Student: How does a small protein grip a site made largely of greasy strands, with polar and charged groups scattered around them? The target is a calcineurin-like phosphoesterase domain-containing protein from the TACK archaea.

Target: MYLAVIIKNRFLFVHGGISDKIDNADKLINPSRAIELDILWSDPFNGVGERVNLKRGGVGVEFGMNITKKVCEKLGVLKIIRSHEPRKARNGPFFEHENRIVTVNSTSLYGGIPFVLNLNPYKSDEFKVILLKRNS

Starting minibinder, 67 residues: MKKKKVIVDLKDIDEGKPYIIRLKDDDGDDLLVIVYAADGKLIILFEADAELSDSDREDIIEKIKKQ

Tutor: It must cover hydrophobic side chains while finding partners for any polar groups it buries. All structures and binding effects here are computed, and none of these binders has been made or assayed.

Student: What does K41N+K63Q do to the binder?

Tutor: Predicted binding is improved, making this the reference. Neither lysine has a steady partner. On the binder's third strand, Asn41 hydrogen-bonds to target Asn118, while Gln63 on its helix bonds to the backbone of target Lys133. Either amide could account for the gain.

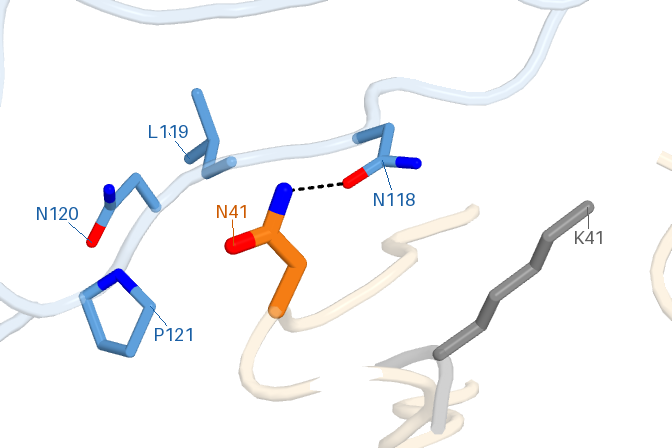
K41N near target Asn118, Leu119 and Asn120, with the old binder laid onto the new pose, the old side chain gray, the new orange and the target blue. These views use one predicted model apiece and draw its polar contacts as dashes; the text goes by what most predictions agree on, which may be fewer bonds.

Student: And K3F+L10I?

Tutor: It ranks worse. Both sit in the binder's opening loop. Phe3 loses lysine's contact with target Ile29, and Ile10 keeps target Pro121 but lets go of Ile7 and Tyr122. Branching nearer the backbone may limit its reach.

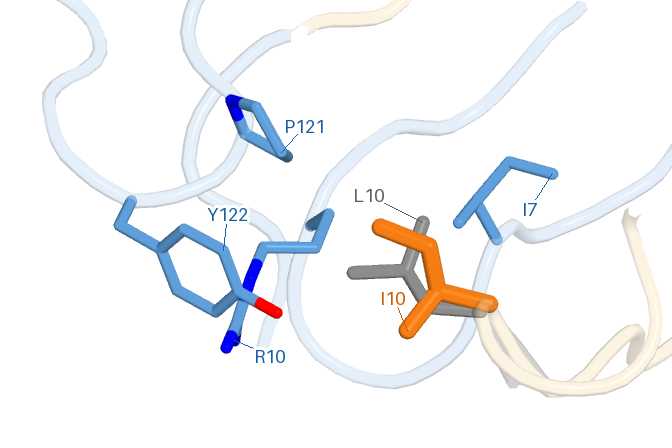
L10I with target Ile7, Pro121 and Tyr122.

Student: What about L23F+D25H, on the first strand?

Tutor: Predicted affinity decreases sharply. Phe23 trades target Val14 for Leu3 and Val5, and His25 touches target His15 as aspartate does. The ring at 23 may fit awkwardly, though the contacts don't explain so large a drop.

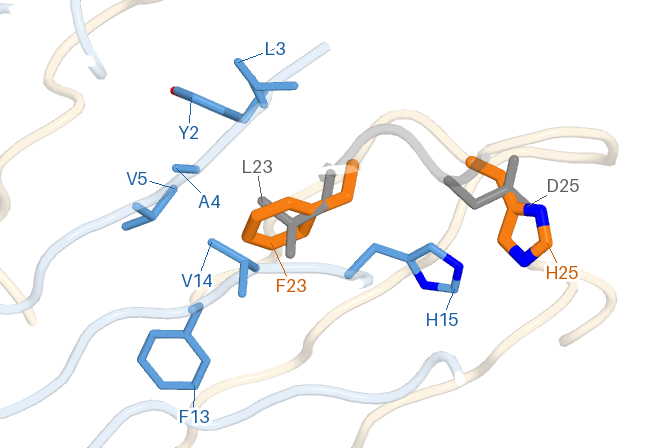
L23F+D25H with target Tyr2, Phe13, Val14 and His15.

Student: How does I13W+D26K fare?

Tutor: It ranks far worse. Trp13 still touches target Ile7, but loop residue Lys26 loses aspartate's hydrogen bonds to target His15 and His84. A long, positive side chain probably suits those histidines poorly.

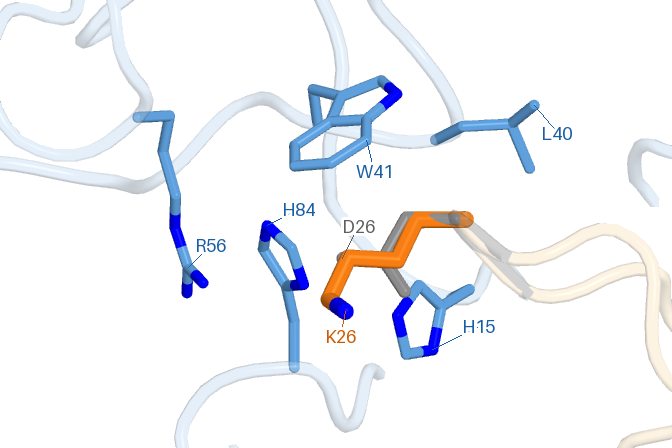
D26K with target His15, Trp41 and His84.

Student: And L10N+L23F?

Tutor: It is predicted to be strongly deleterious, and the binder cannot be placed reliably. Both leucines cover hydrophobic target residues in the reference, but without a dependable structure any explanation is a guess.

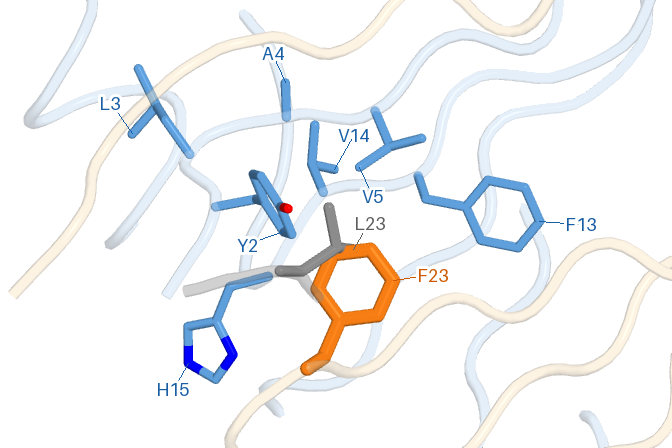
L23F with target Tyr2, Ala4, Phe13 and Val14.

Student: What happens with L42I+L45Q, on the third strand?

Tutor: Predicted binding is reduced. Ile42 touches target Pro121 but loses leucine's contact with Phe11 and its backbone hydrogen bond to Leu119. Gln45 stays against target Val116, a greasy neighbour that may not suit an amide.

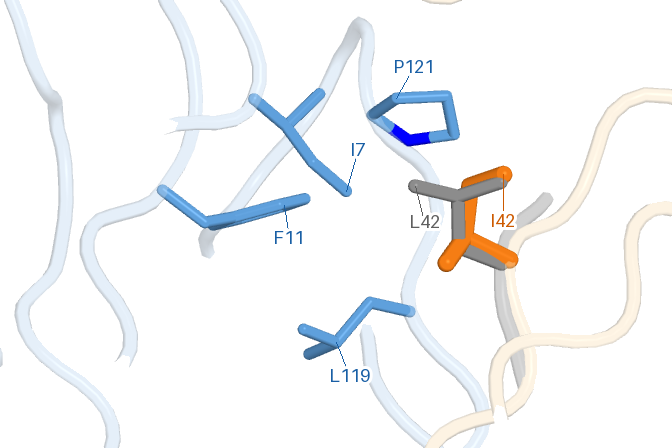
L42I with target Phe11, Leu119 and Pro121.

Student: And D9P+I43A?

Tutor: This mutant ranks better and becomes the reference. Loop residue 9 only grazes target Lys8 either way, and Ala43 retreats from target Val116 and Asn118. Binder Leu42 gains target Pro121, while binder Asn41 loses its hydrogen bond. Proline might stiffen the loop, or alanine let the strand settle, but the contacts give no clear reason.

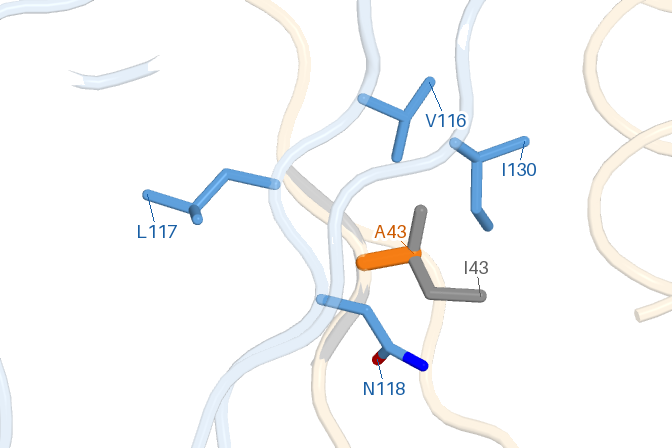
I43A with target Val116, Leu117 and Asn118.

Student: What of R22L+Q63N?

Tutor: It is predicted to destabilize the complex greatly. Leu22 keeps the backbone bond to target Tyr2, but Asn63 loses glutamine's hold on target Leu132 and Lys133. Being one carbon shorter, it may simply not reach.

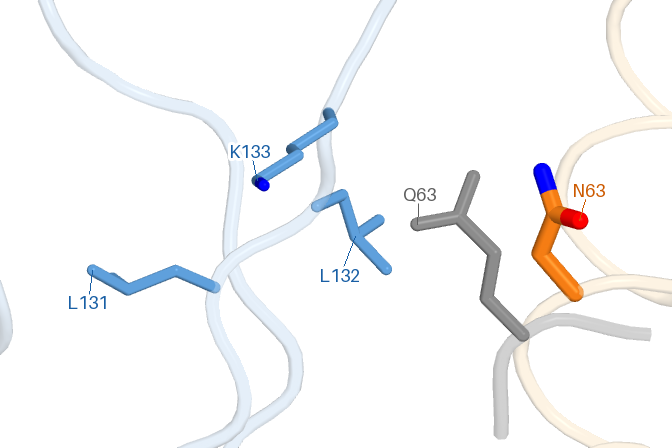
Q63N with target Leu132 and Lys133.

Student: How about K5I+F46G?

Tutor: Predicted affinity decreases, and the binder shifts position. Ile5 gains hydrophobic contacts, including target Leu28 and Ile29. Gly46 bonds to target Ser106 through its backbone but vacates the pocket around Phe13, Ile81 and Val104, which likely outweighs those gains.

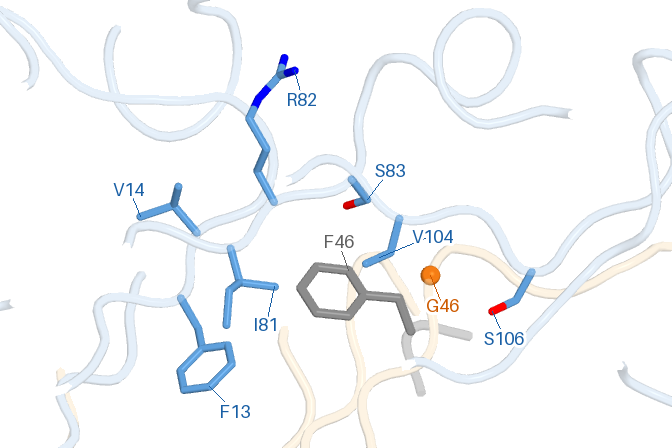
F46G with target Phe13, Ile81, Val104 and Ser106.

Student: And D26S+F46L?

Tutor: It is predicted to be beneficial, so it is the new reference. Ser26 gives up target His84 but hydrogen-bonds to His15 through both side chain and backbone. Leu46 retains most of phenylalanine's pocket contacts and adds a backbone bond to target Ser106. Their shares of the gain can't be separated.

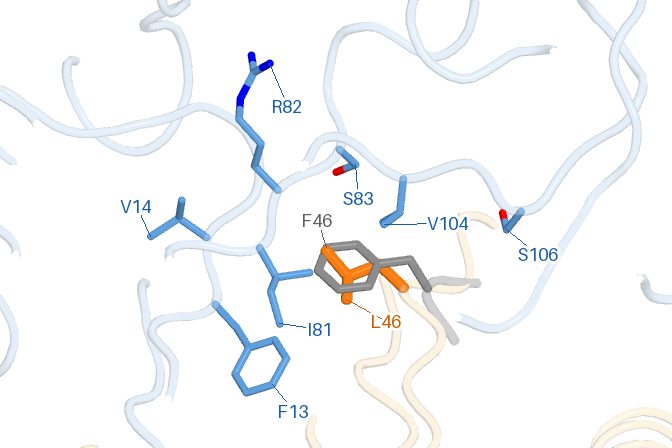
F46L with target Phe13, Ile81, Val104 and Ser106.

Student: What does L23M+D30L give?

Tutor: Predicted binding is greatly reduced. Met23 exchanges target Leu3 and Ala4 for Val5 and Phe13, while Leu30, on the second strand, touches target Met1 as aspartate does. Binder Ala48 also loses its bond to target Ser106. As with phenylalanine, being hydrophobic may not be enough at 23.

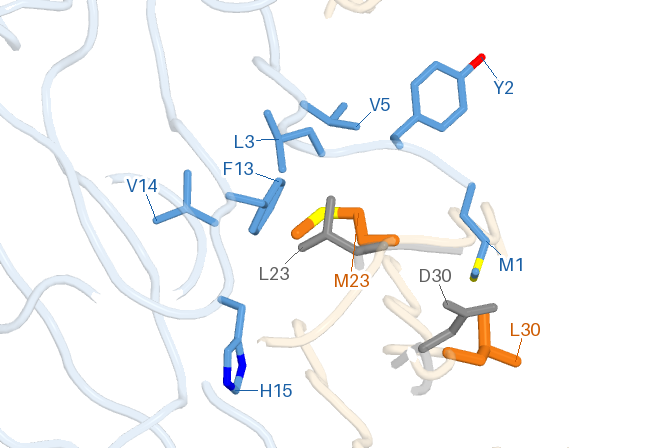
L23M+D30L with target Met1, Tyr2, Phe13 and Val14.

Student: And K4Q+L52Y, both in loops?

Tutor: The pair ranks worse. Gln4 still lies against target Tyr2. Where leucine only brushes target Arg134, Tyr52 rests on it and bonds to the backbone of Ser106. Binder Ile21 and Asp30 lose contacts elsewhere, but the cause is unclear.

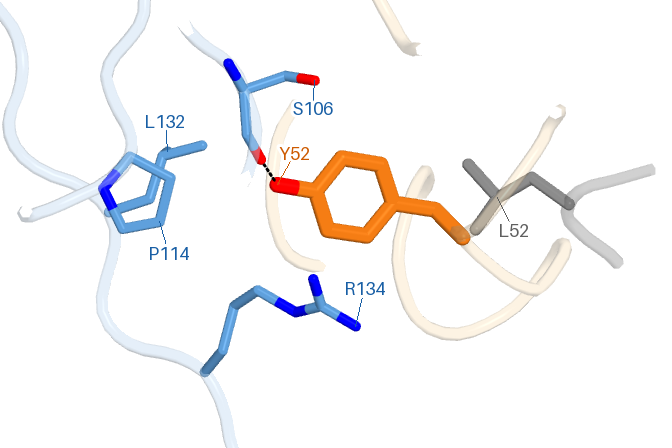
L52Y with target Ser106 and Arg134.

Student: What about V6L+I60V?

Tutor: Predicted affinity decreases. Leu6 keeps its backbone bond to target Ile6 but loses Ile29, while Val60 on the helix settles against target Leu132. The compact valine may fit position 6 better.

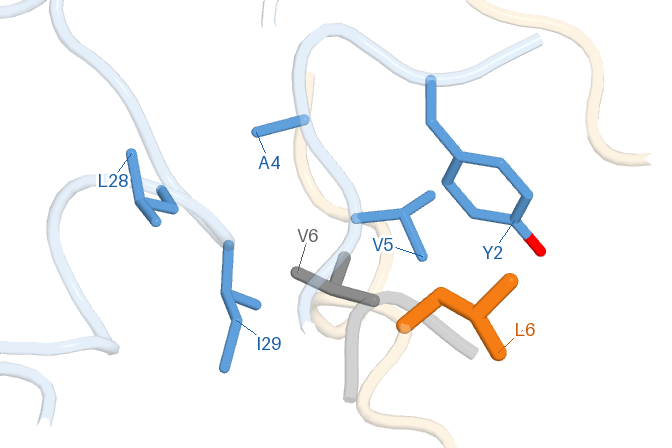
V6L with target Tyr2, Leu28 and Ile29.

Student: And K24F+L42F?

Tutor: It ranks far worse. Phe24 forfeits lysine's salt bridge to target Glu36, a plausible cost. Phe42 keeps leucine's partners, so its extra bulk buys no new contact.

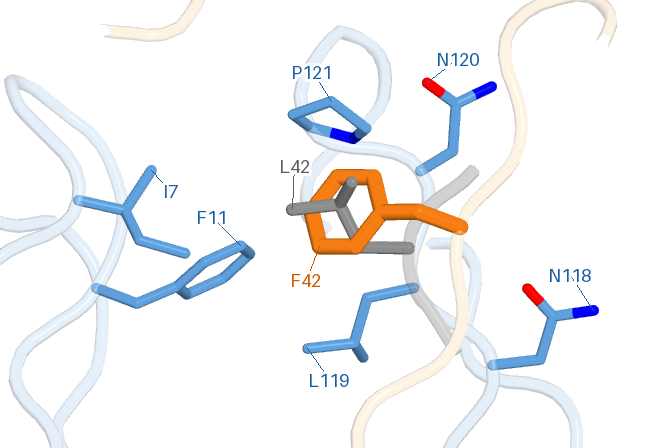
L42F with target Phe11, Leu119 and Pro121.

Student: How does P9Y+A48S do?

Tutor: It is predicted to be deleterious. Tyr9 leans more fully on target Lys8, and loop residue Ser48 still bonds to target Ser106 through its backbone. These contacts don't explain the loss; proline's rigidity may be missed.

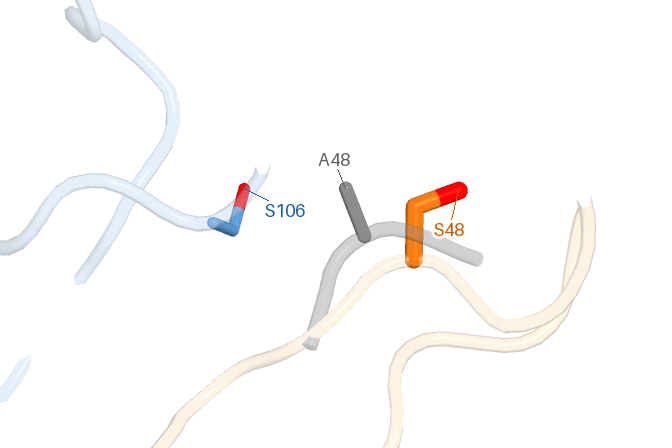
A48S with target Ser106.

Student: And N41F+E47Q?

Tutor: Predicted binding is essentially unchanged, and the reference stays. Phe41 extends to target Glu126 and Lys128. Gln47 swaps a salt bridge with target Arg134 for a hydrogen bond to the backbone of Ser106. The effects may cancel, or both may be small.

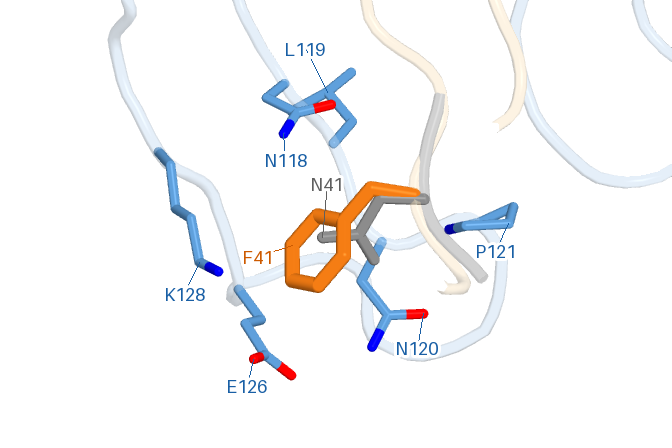
N41F with target Asn118, Glu126 and Lys128.

Student: What happens with D30Y+L42W?

Tutor: It is predicted to destabilize the complex severely. Tyr30 still touches target Met1. Trp42 reaches target Ile7, while binder Leu10 loses both that residue and Pro121, suggesting that the large ring crowds it out.

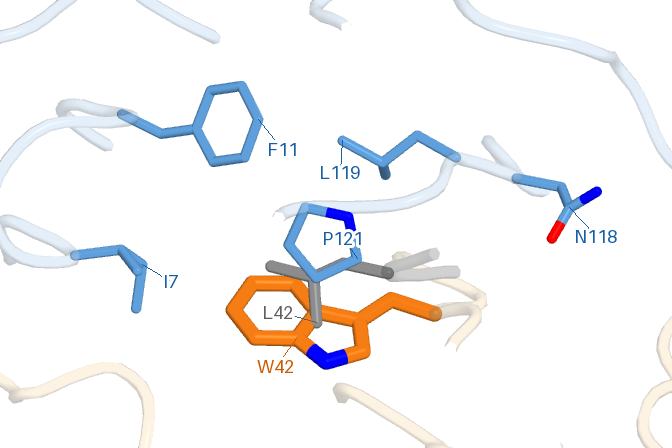
L42W with target Ile7, Phe11 and Pro121.

Student: And M1K+Q67L, at the binder's ends?

Tutor: It ranks worse. Residue 1 has no lasting target contact in either form, and Leu67 touches target Ile130 just as glutamine does. The contacts leave this unexplained.

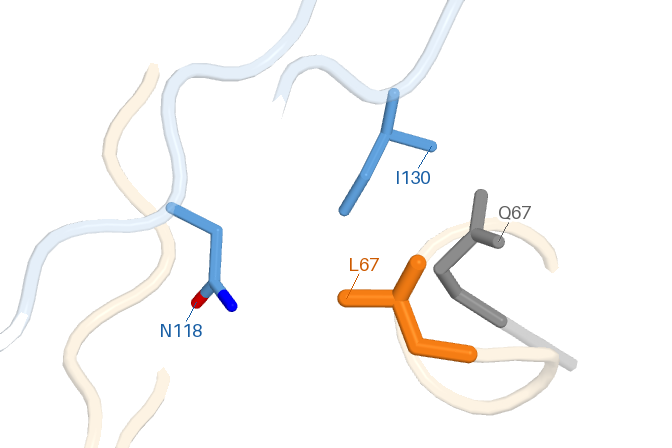
Q67L with target Asn118 and Ile130.

Student: Which design is best overall?

Tutor: The one carrying D9P+D26S+K41N+I43A+F46L+K63Q. It ranks far better than the start, with a confidently predicted interface.

Final binder: MKKKKVIVPLKDIDEGKPYIIRLKDSDGDDLLVIVYAADGNLAILLEADAELSDSDREDIIEQIKKQ

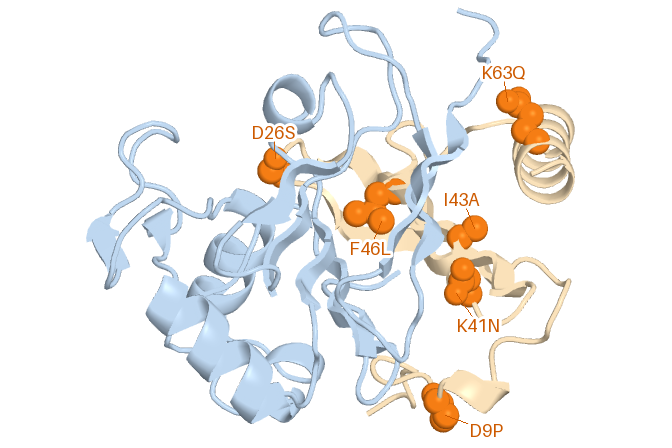
The final complex, with the target pale blue, the binder pale orange and side chains that differ from the start as orange spheres.

Student: So what does this target want?

Tutor: The predictions favor backbone pairing along its strands: binder residues 6 and 8 with target Ile6 and Lys8, 22 and 24 with Tyr2, and 42 and 44 with Leu119 and Leu117. Around those bonds they favor medium-sized aliphatic side chains, namely binder Val6, Leu10, Leu23, Leu42 and Ile44, with Leu46 filling the pocket by target Phe13 and Ile81.

At the edges they favor polar groups of suitable reach: a small hydrogen-bonding residue at 26 for target His15, lysine at 24 for Glu36, and glutamine at 63 for the backbone of Lys133. Position 41 appears more tolerant.

They disfavor aromatic rings at 23 and 42, even conservative swaps of leucine at 10, 23 and 42, glycine at 46, lysine at 26, and losing aspartate at 30. Every mutation comes paired with another, so each preference remains an inference.